Q: What surface does this nanobody cover on its target, the DjlA N-terminal domain-containing protein from a Caldilineaceae bacterium?

Target sequence: MTVHLRTPREAFAAVAWLVCSADKSGSSAEFRFLYEQVQELAIFQGCDRVEFQQLLGTTFSKLFQALPTGELTIPEDQVKSLIAEIRALLSPELQVEAYKMAEALAAVDTVCAVEATILARLRDGLAIDEARLMAL

Starting nanobody: QVQLVESGGGLVQAGGSLRLSCAASGSTFRLRIAGWYRQAPGKQRDFLAVIKREGGAYYADSVKGRFTISRDNAKNTAYLQMNSLKVEDTAVYYCAADFEGLQDKTYWGQGTQVTVSS

Here is the predicted structure of the unmutated complex.
């Protein structure tokens, strides 16, 4: 699938969408948690809570619209292509931060098998290894 | 057998409003993700809106600001409020959903006709 993500902010929103679509309930607590995870990153400087909510709304809407007819979640064979589009928009440092955001979001509740699969796909597609995670 | 049944379609003049309902029958499982799609004659089925269990809602650009998706979890039902209707909104409207514990399959309703006259 090709969504035409255009900015690092949209790439972060797409990472959040991959986790949220897997098994998250769509609560206001999940949204607030996401904002807290990213508000200190330089790419989100000047992005208030309203702008962040609009970013998620716009990006999630593009992603749901891009799903194949008859699917409410991203098919496994399209996850790799979406992650490739995400990676192309992020610096190596931002790839690590996006993965950390995804990992933290998955851990808000007990991580389910579907969320664990999405995290594994993100680790592979963003080339995240232990050395990169430990390099603070 | 799980079925989704759309209702609330009909004929309405441009500028008017309709509310569509999508009720899940034959299932004890709760709706997880519910969405609305439409198909005009000769066109592909288009995404309109989707809502998650606790109310996060997402919209196609073409209907944002005019359409509102909502749900009543006690009734296992999703709704689409359509305001400021245009002739271009004329289509068969379909509900799609999956269920908690049954996420491997998406269920579709048979559709309800909405006709917007000028």
């Amino acid at each position: 699938m090709t969504v035409h993500l255009r900015t690092p902010r949209e790439a972060f929103a797409a990472v959040a969408w991959l986790v949220c679509s897997a098994d998250k309930s769509g609560s206001s607590a999940e949204f607030r948690f996401l904002y807290e995870q990213v508000q200190e990153l330089a790419i989100f400087q000047g992005c208030d809570r309203v702008e962040f909510q609009q970013l998620l709304g716009t990006t999630f809407s593009k992603l749901f619209q891009a799903l194949p007819t008859g699917e409410l979640t991203i098919p496994e064979d399209q996850v790799k292509s979406l992650i490739a589009e995400i990676r192309a928009l992020l610096s190596p440092e931002l790839q690590v931060e996006a993965y950390k955001m995804a990992e933290a979001l998955a851990a808000v509740d007990t991580v389910c098998a579907v969320e664990a699969t999405i995290l594994a796909r993100l680790r592979d597609g963003l080339a995240i290894d232990e050395a990169r995670l430990m390099a603070l | 057998q799980v079925q989704l049944v759309e209702s609330g379609g009909g004929l309405v003049q441009a500028g008017g409003s309709l509310r569509l309902s999508c009720a899940a029958s034959g299932s004890t499982f709760r709706l997880r993700i519910a969405g609305w799609y439409r198909q005009a004659p000769g066109k592909q089925r288009d995404f309109l809106a989707v809502i998650k269990r606790e109310g996060g809602a997402y919209y196609a650009d073409s209907v944002k600001g005019r359409f509102t998706i909502s749900r009543d979890n006690a009734k296992n039902t999703a709704y689409l409020q359509m305001n400021s209707l245009k002739v271009e909104d004329t289509a068969v409207y379909y509900c799609a959903a999956d269920f908690e514990g049954l996420q491997d399959k998406t269920y579709w309703g048979q559709g309800t006709q909405v006709t917007v006259s000028s």

A: It covers the target's loop from K24 to S27, a helical face bearing F60 and F64, and another loop around L72. Residues are numbered sequentially along each chain, with no antibody numbering scheme. All structures and effects on binding here are computed from a model of the interface, not measured.

Q: Call the best design so far the template, and make each candidate from it. Is predicted binding diminished by the swap G55R?

A: Yes, it is diminished. The binder's G55, in CDR2, only grazes the target's S25 and G26, and with arginine there the model finds no reliable pose. A long, charged side chain may suit this turn poorly.

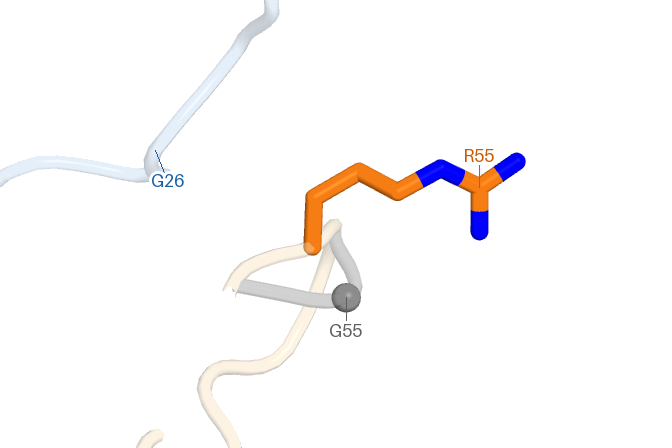
G55R beside the target's G26, with the old residue in gray, the new in orange and the target in blue. Here and below, any dashes link polar atoms that lie close in one sampled model; only those that persist from model to model count as bonds in the text.

Q: What would you expect K52Y, E54Q and G56S together to do to binding?

A: Probably strengthen it greatly, so this becomes the template. The binder's K52 hydrogen-bonds to the backbone of the target's C20 and K24; tyrosine instead lies against C20, G26 and F64 and hydrogen-bonds to S21. The binder's Q54 keeps its backbone pairing with the target's S25, while its S56 adds a hydrogen bond to G26 and its R53 now pairs with S25 too. A better-filled, better-bonded interface may explain the gain, though no single swap can be credited.

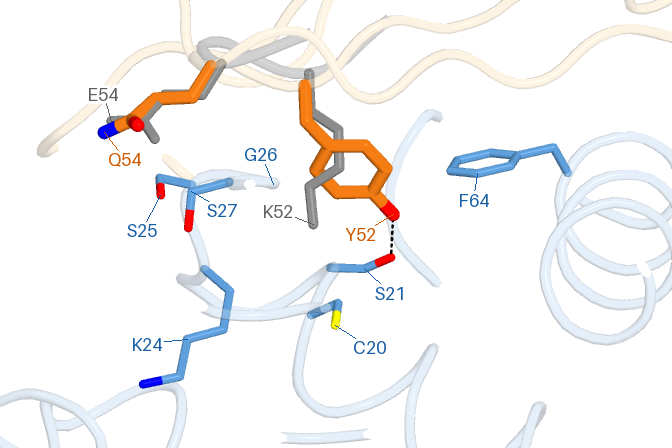
K52Y and E54Q among the target's C20, S21, K24 to S27 and F64.

Q: My colleague thinks the Y52T candidate binds more poorly than the template. Is that the prediction?

A: Yes, it is. Threonine loses the ring's contacts with the target's C20, G26 and F64 and the bond to S21, and the binder's R53 and Q54 lose their backbone pairing with S25. Despite a new salt bridge from that arginine to the target's D23, threonine seems too short to anchor CDR2.

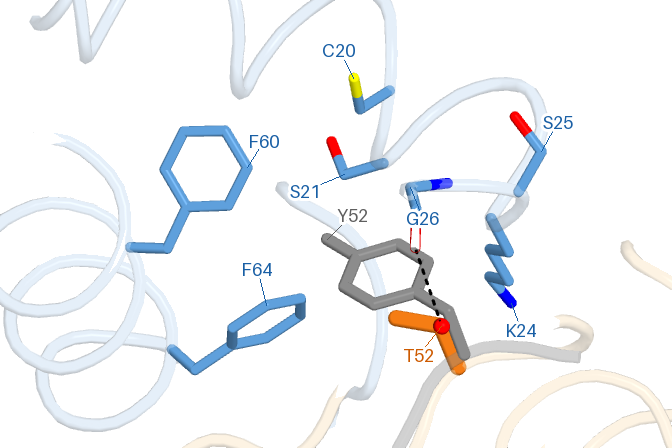
Y52T with the target's C20, S21, G26 and F64.

Q: Is modelled binding diminished in the Y58A candidate?

A: Yes, it drops. The binder's Y58, also in CDR2, rests on the target's G57 and F60, which alanine hardly reaches. Glycine leaves a flat spot on a helix, and a broad ring probably covers it better than a methyl group.

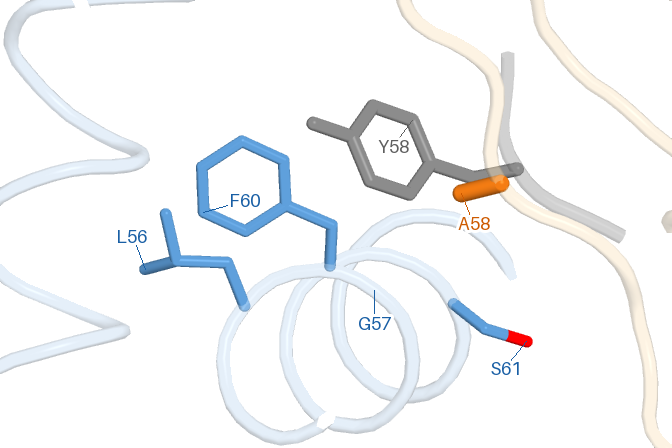
Y58A facing the target's L56, G57, F60 and S61.

Q: What should I33Y, R53T and G55L do to binding?

A: Probably weaken it severely, and no dependable pose emerges. In the template, the binder's I33 in CDR1 touches the target's L72, its R53 pairs with S25 through the backbone, and its G55 skims G26. Crowding by tyrosine or leucine is plausible, but the swaps cannot be separated.

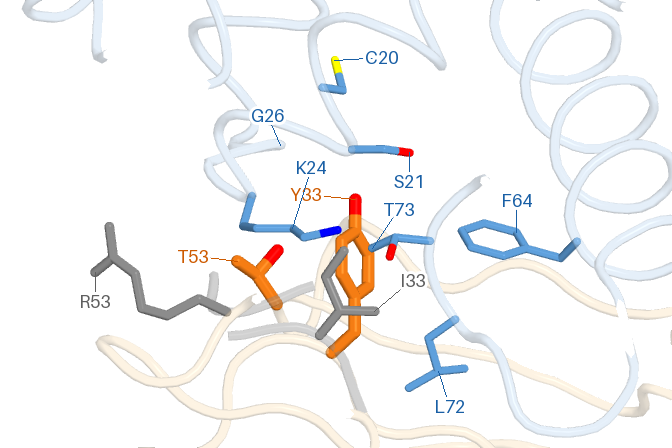
I33Y and R53T near the target's S21, K24, G26, F64 and L72.

Q: Is my colleague right to expect poorer binding from Y52F with D98W?

A: Yes, predicted binding is much poorer. Phenylalanine keeps tyrosine's nonpolar contacts but has no hydroxyl for the target's S21, and the binder's S56 loses its backbone pairing with G26. In CDR3, tryptophan leans on the target's L72 and T73, which aspartate only brushes. The lost bonds may matter, but the contacts do not fully explain so large a fall.

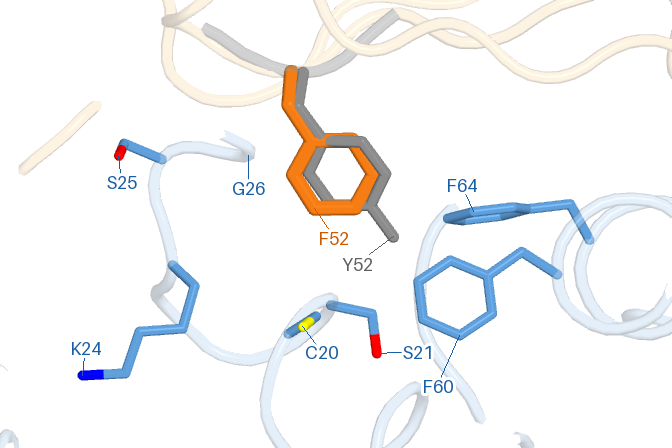
Y52F amid the target's C20, S21, S25, G26 and F64.

Q: Do Y52W, Y58H and D98S together diminish predicted binding?

A: Yes, they do. Tryptophan reaches the target's F60 but makes no hydrogen bond to S21, histidine trades G57 for S61 and F64, and serine scarcely meets L72. The binder's S56 also loses backbone pairing and packing with the target's G26, so the bigger ring may be displacing the loop.

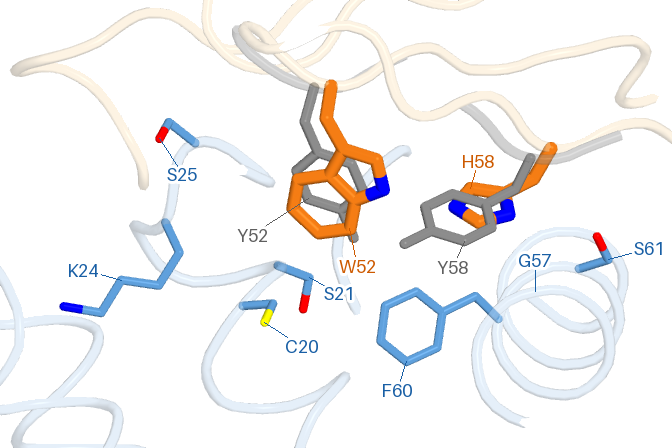
Y52W and Y58H with the target's C20, S21, G57, F60 and S61.

Q: What effect, if any, would you expect from A96D?

A: Probably much weaker binding, with no trustworthy pose. The binder's A96, at the base of CDR3, sits against the target's L72. Aspartate would put a charge against that greasy side chain, likely at a high cost in lost hydration.

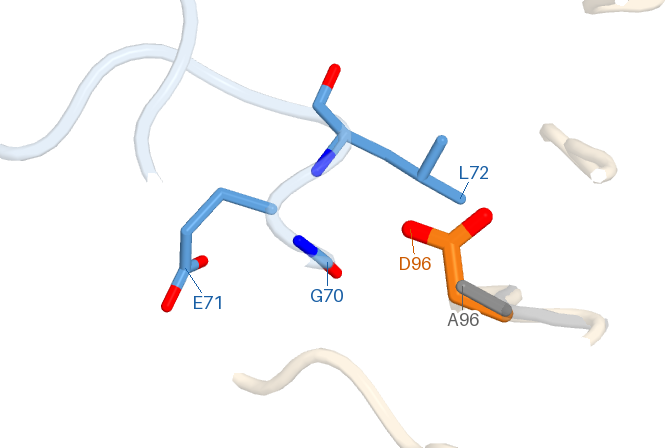
A96D, laid onto the template's pose, by the target's G70, E71 and L72.

Q: My colleague expects poorer binding from Y52F, Y58P and T106I. Does the model agree?

A: Yes, it predicts far poorer binding and cannot place the binder with confidence. The swaps remove the hydroxyl that meets the target's S21, the ring over G57 and F60, and a CDR3 threonine that hydrogen-bonds to the backbone of L72. Proline could also distort the binder's strand, and any of these may contribute.

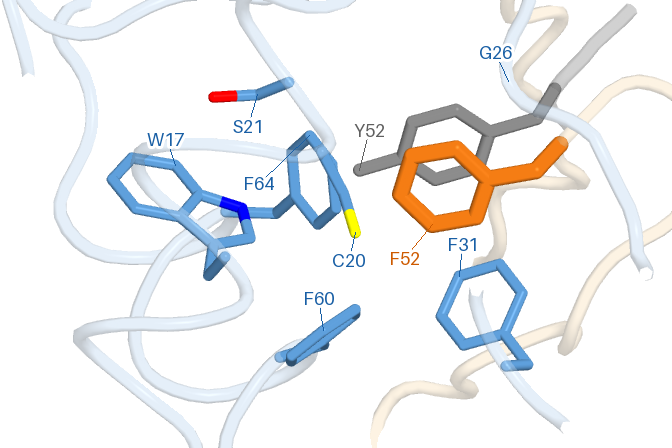
Y52F near the target's C20, S21, G26, F60 and F64.

Q: Does G55R diminish predicted binding on the present template?

A: Yes, here too. Arginine, like glycine, only skims the target's G26, while the neighbouring binder residue S56 loses its backbone pairing with G26. The long side chain seems to disturb the turn while offering little in return.

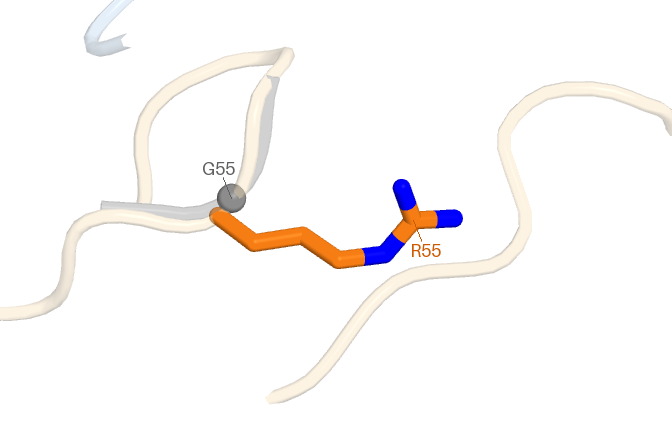
G55R, with no target residue close enough to be drawn.

Q: What would you expect of G55A?

A: Probably no real change, and the template stays. Alanine makes no lasting target contact, and the backbone pairing with the target's G26 survives. The position apparently tolerates a small side chain, so glycine itself is not essential.

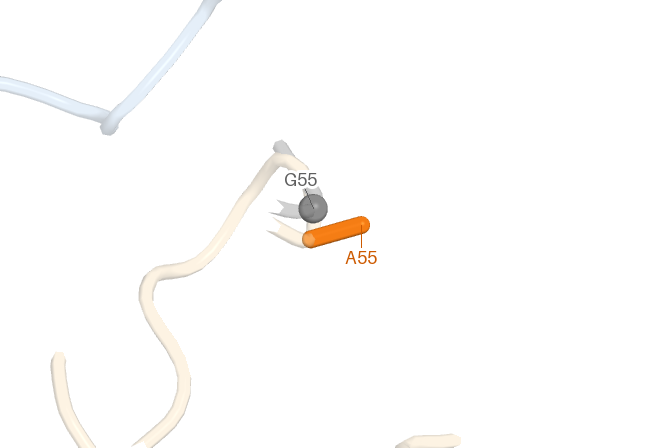
G55A, shown with no target residue in range.

Q: Is the candidate with R32S and I33L predicted to bind more poorly, as my colleague thinks?

A: No, it is predicted to bind more strongly, and it becomes the template. Serine gives up arginine's hydrogen bond to the backbone of the target's S21, but leucine reaches K24 and F64 as well as the L72 that isoleucine touches. The binder's R53 gains bonds to the backbone of the target's D23 and K24. Removing a positive charge near that lysine may help, as may leucine's shape; neither swap is tested alone.

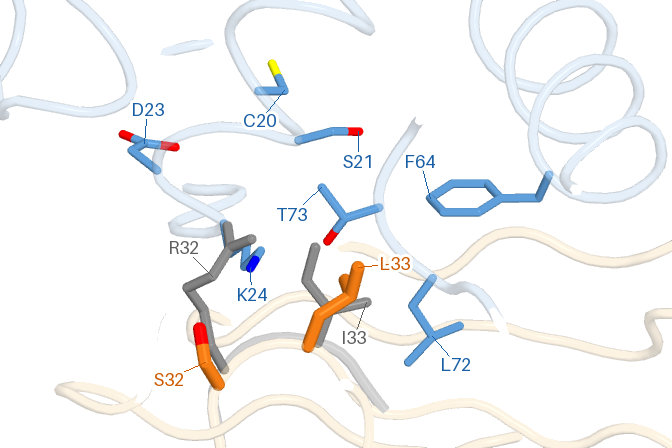
R32S and I33L with the target's S21, D23, K24, F64 and L72.

Q: Is computed binding diminished by T106F?

A: Yes, it is weaker. Phenylalanine touches the target's L72 and T73 but loses threonine's hydrogen bond to the L72 backbone. The binder's A96 also parts from L72, and its L33 from the target's F64, suggesting that the ring wedges the surfaces apart.

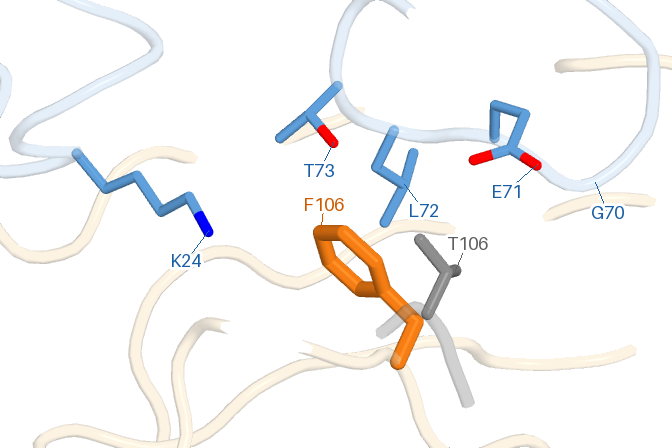
T106F beside the target's G70, E71, L72 and T73.

Q: What should Y52L, R53H and T106N do to binding?

A: Probably weaken it, and the pose shifts. Leucine makes only glancing contact where tyrosine fits snugly, and histidine loses arginine's bonds to the target's backbone from D23 to S25. Asparagine bonds to the backbone of the target's G70 instead of L72. A looser CDR2 is a likely cause, though these swaps are not isolated.

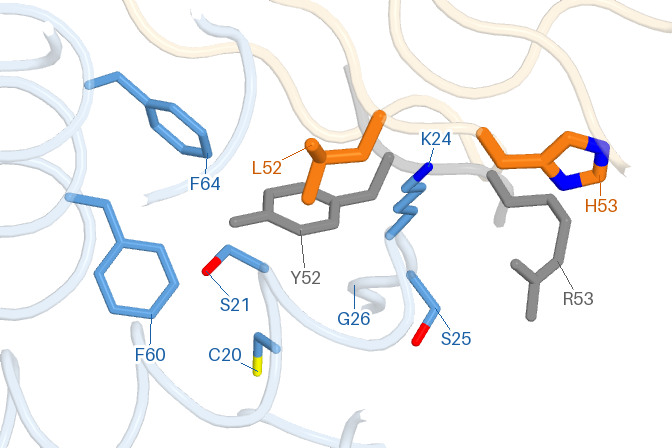
Y52L and R53H near the target's C20, S21, K24, S25 and F64.

Q: My colleague suspects that Y58W binds more poorly than the template. Is that expected?

A: No, predicted binding is stronger, and this candidate is the new template. Tryptophan keeps tyrosine's contacts with the target's L56, G57 and F60 and extends to F31. Covering more of this nonpolar patch apparently outweighs a lost hydrogen bond from the binder's S56 to the target's G26.

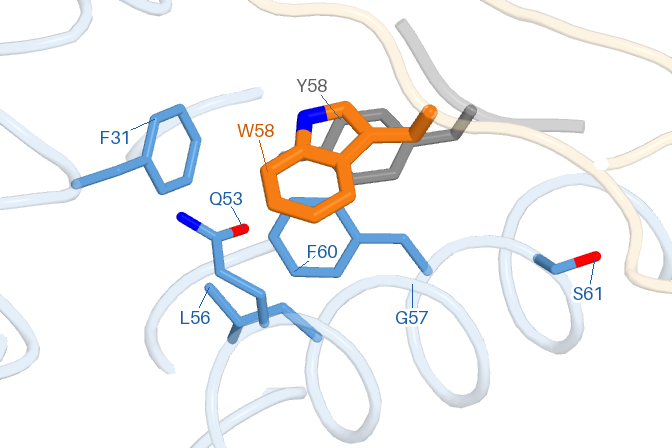
Y58W against the target's F31, L56, G57 and F60.

Q: Is predicted binding diminished with R53S and W58F?

A: No, it is about the same, and the template stays. Serine keeps arginine's backbone pairing with the target's K24 and S25 and adds hydrogen bonds to both, though it loses the one to D23. Phenylalanine meets the same target residues as tryptophan. Both look like workable substitutes, unless a gain is masking a loss.

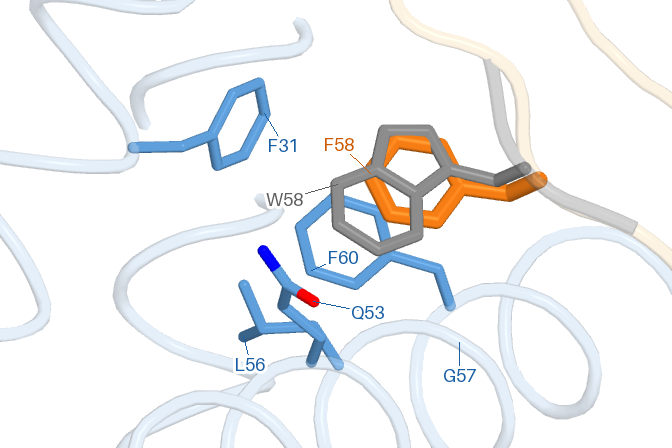
W58F with the target's F31, L56, G57 and F60.

Q: What would you expect D98E to do?

A: Probably nothing to speak of, so the template is kept. The binder's D98 now forms a salt bridge with the target's K24 and a hydrogen bond to T73. Glutamate preserves both, and its extra reach to L72 brings no evident benefit.

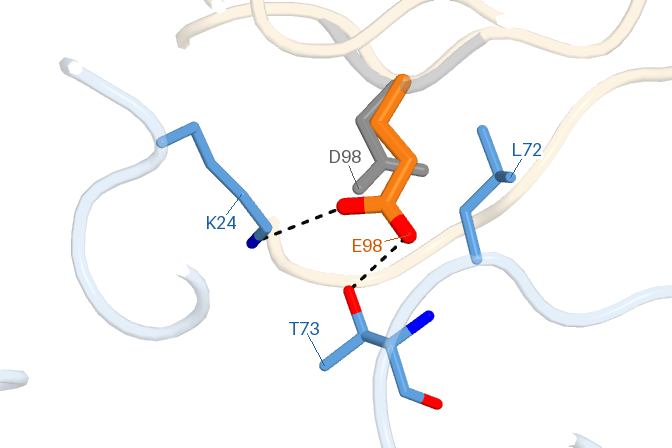
D98E among the target's K24, L72 and T73.

Q: Which design comes out best overall?

A: The one carrying R32S, I33L, K52Y, E54Q, G56S and Y58W. Its interface is modelled with confidence, and its predicted binding is far stronger than that of the starting nanobody.

Final sequence: QVQLVESGGGLVQAGGSLRLSCAASGSTFRLSLAGWYRQAPGKQRDFLAVIYRQGSAWYADSVKGRFTISRDNAKNTAYLQMNSLKVEDTAVYYCAADFEGLQDKTYWGQGTQVTVSS

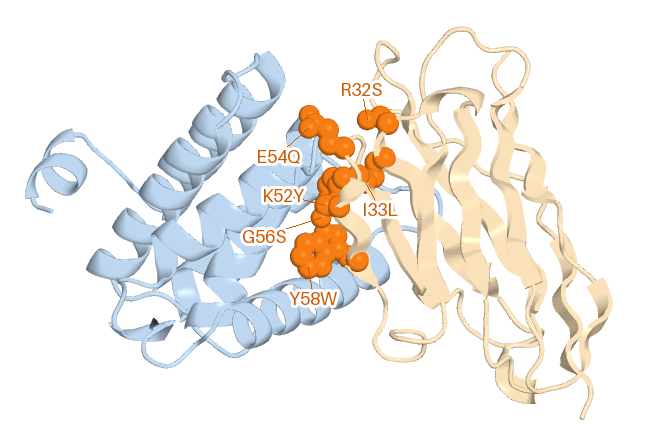
The whole final complex, with the target in pale blue, the binder in pale orange and side chains that differ from the start as orange spheres.

Q: What does this target want from a binder?

A: The predictions favor a CDR2 whose backbone, at binder positions 53, 54 and 56, pairs with the target's K24 to G26. They favor tyrosine at binder position 52, beside the target's C20 and G26, and a large aromatic at 58, with tryptophan preferred to tyrosine, over the target's F31, L56, G57 and F60.

Around the target's F64 and L72, they favor nonpolar contact from the binder's L33, Y37, F47, V50 and A96, with L33 introduced alongside S32. The binder's T106 supplies a hydrogen bond to the L72 backbone, and either acidic residue at binder position 98 complements the target's K24.

On the binder, they argue against shrinking 52 to threonine or 58 to alanine, and against arginine at 55, a negative charge at 96 or a bulky ring at 106.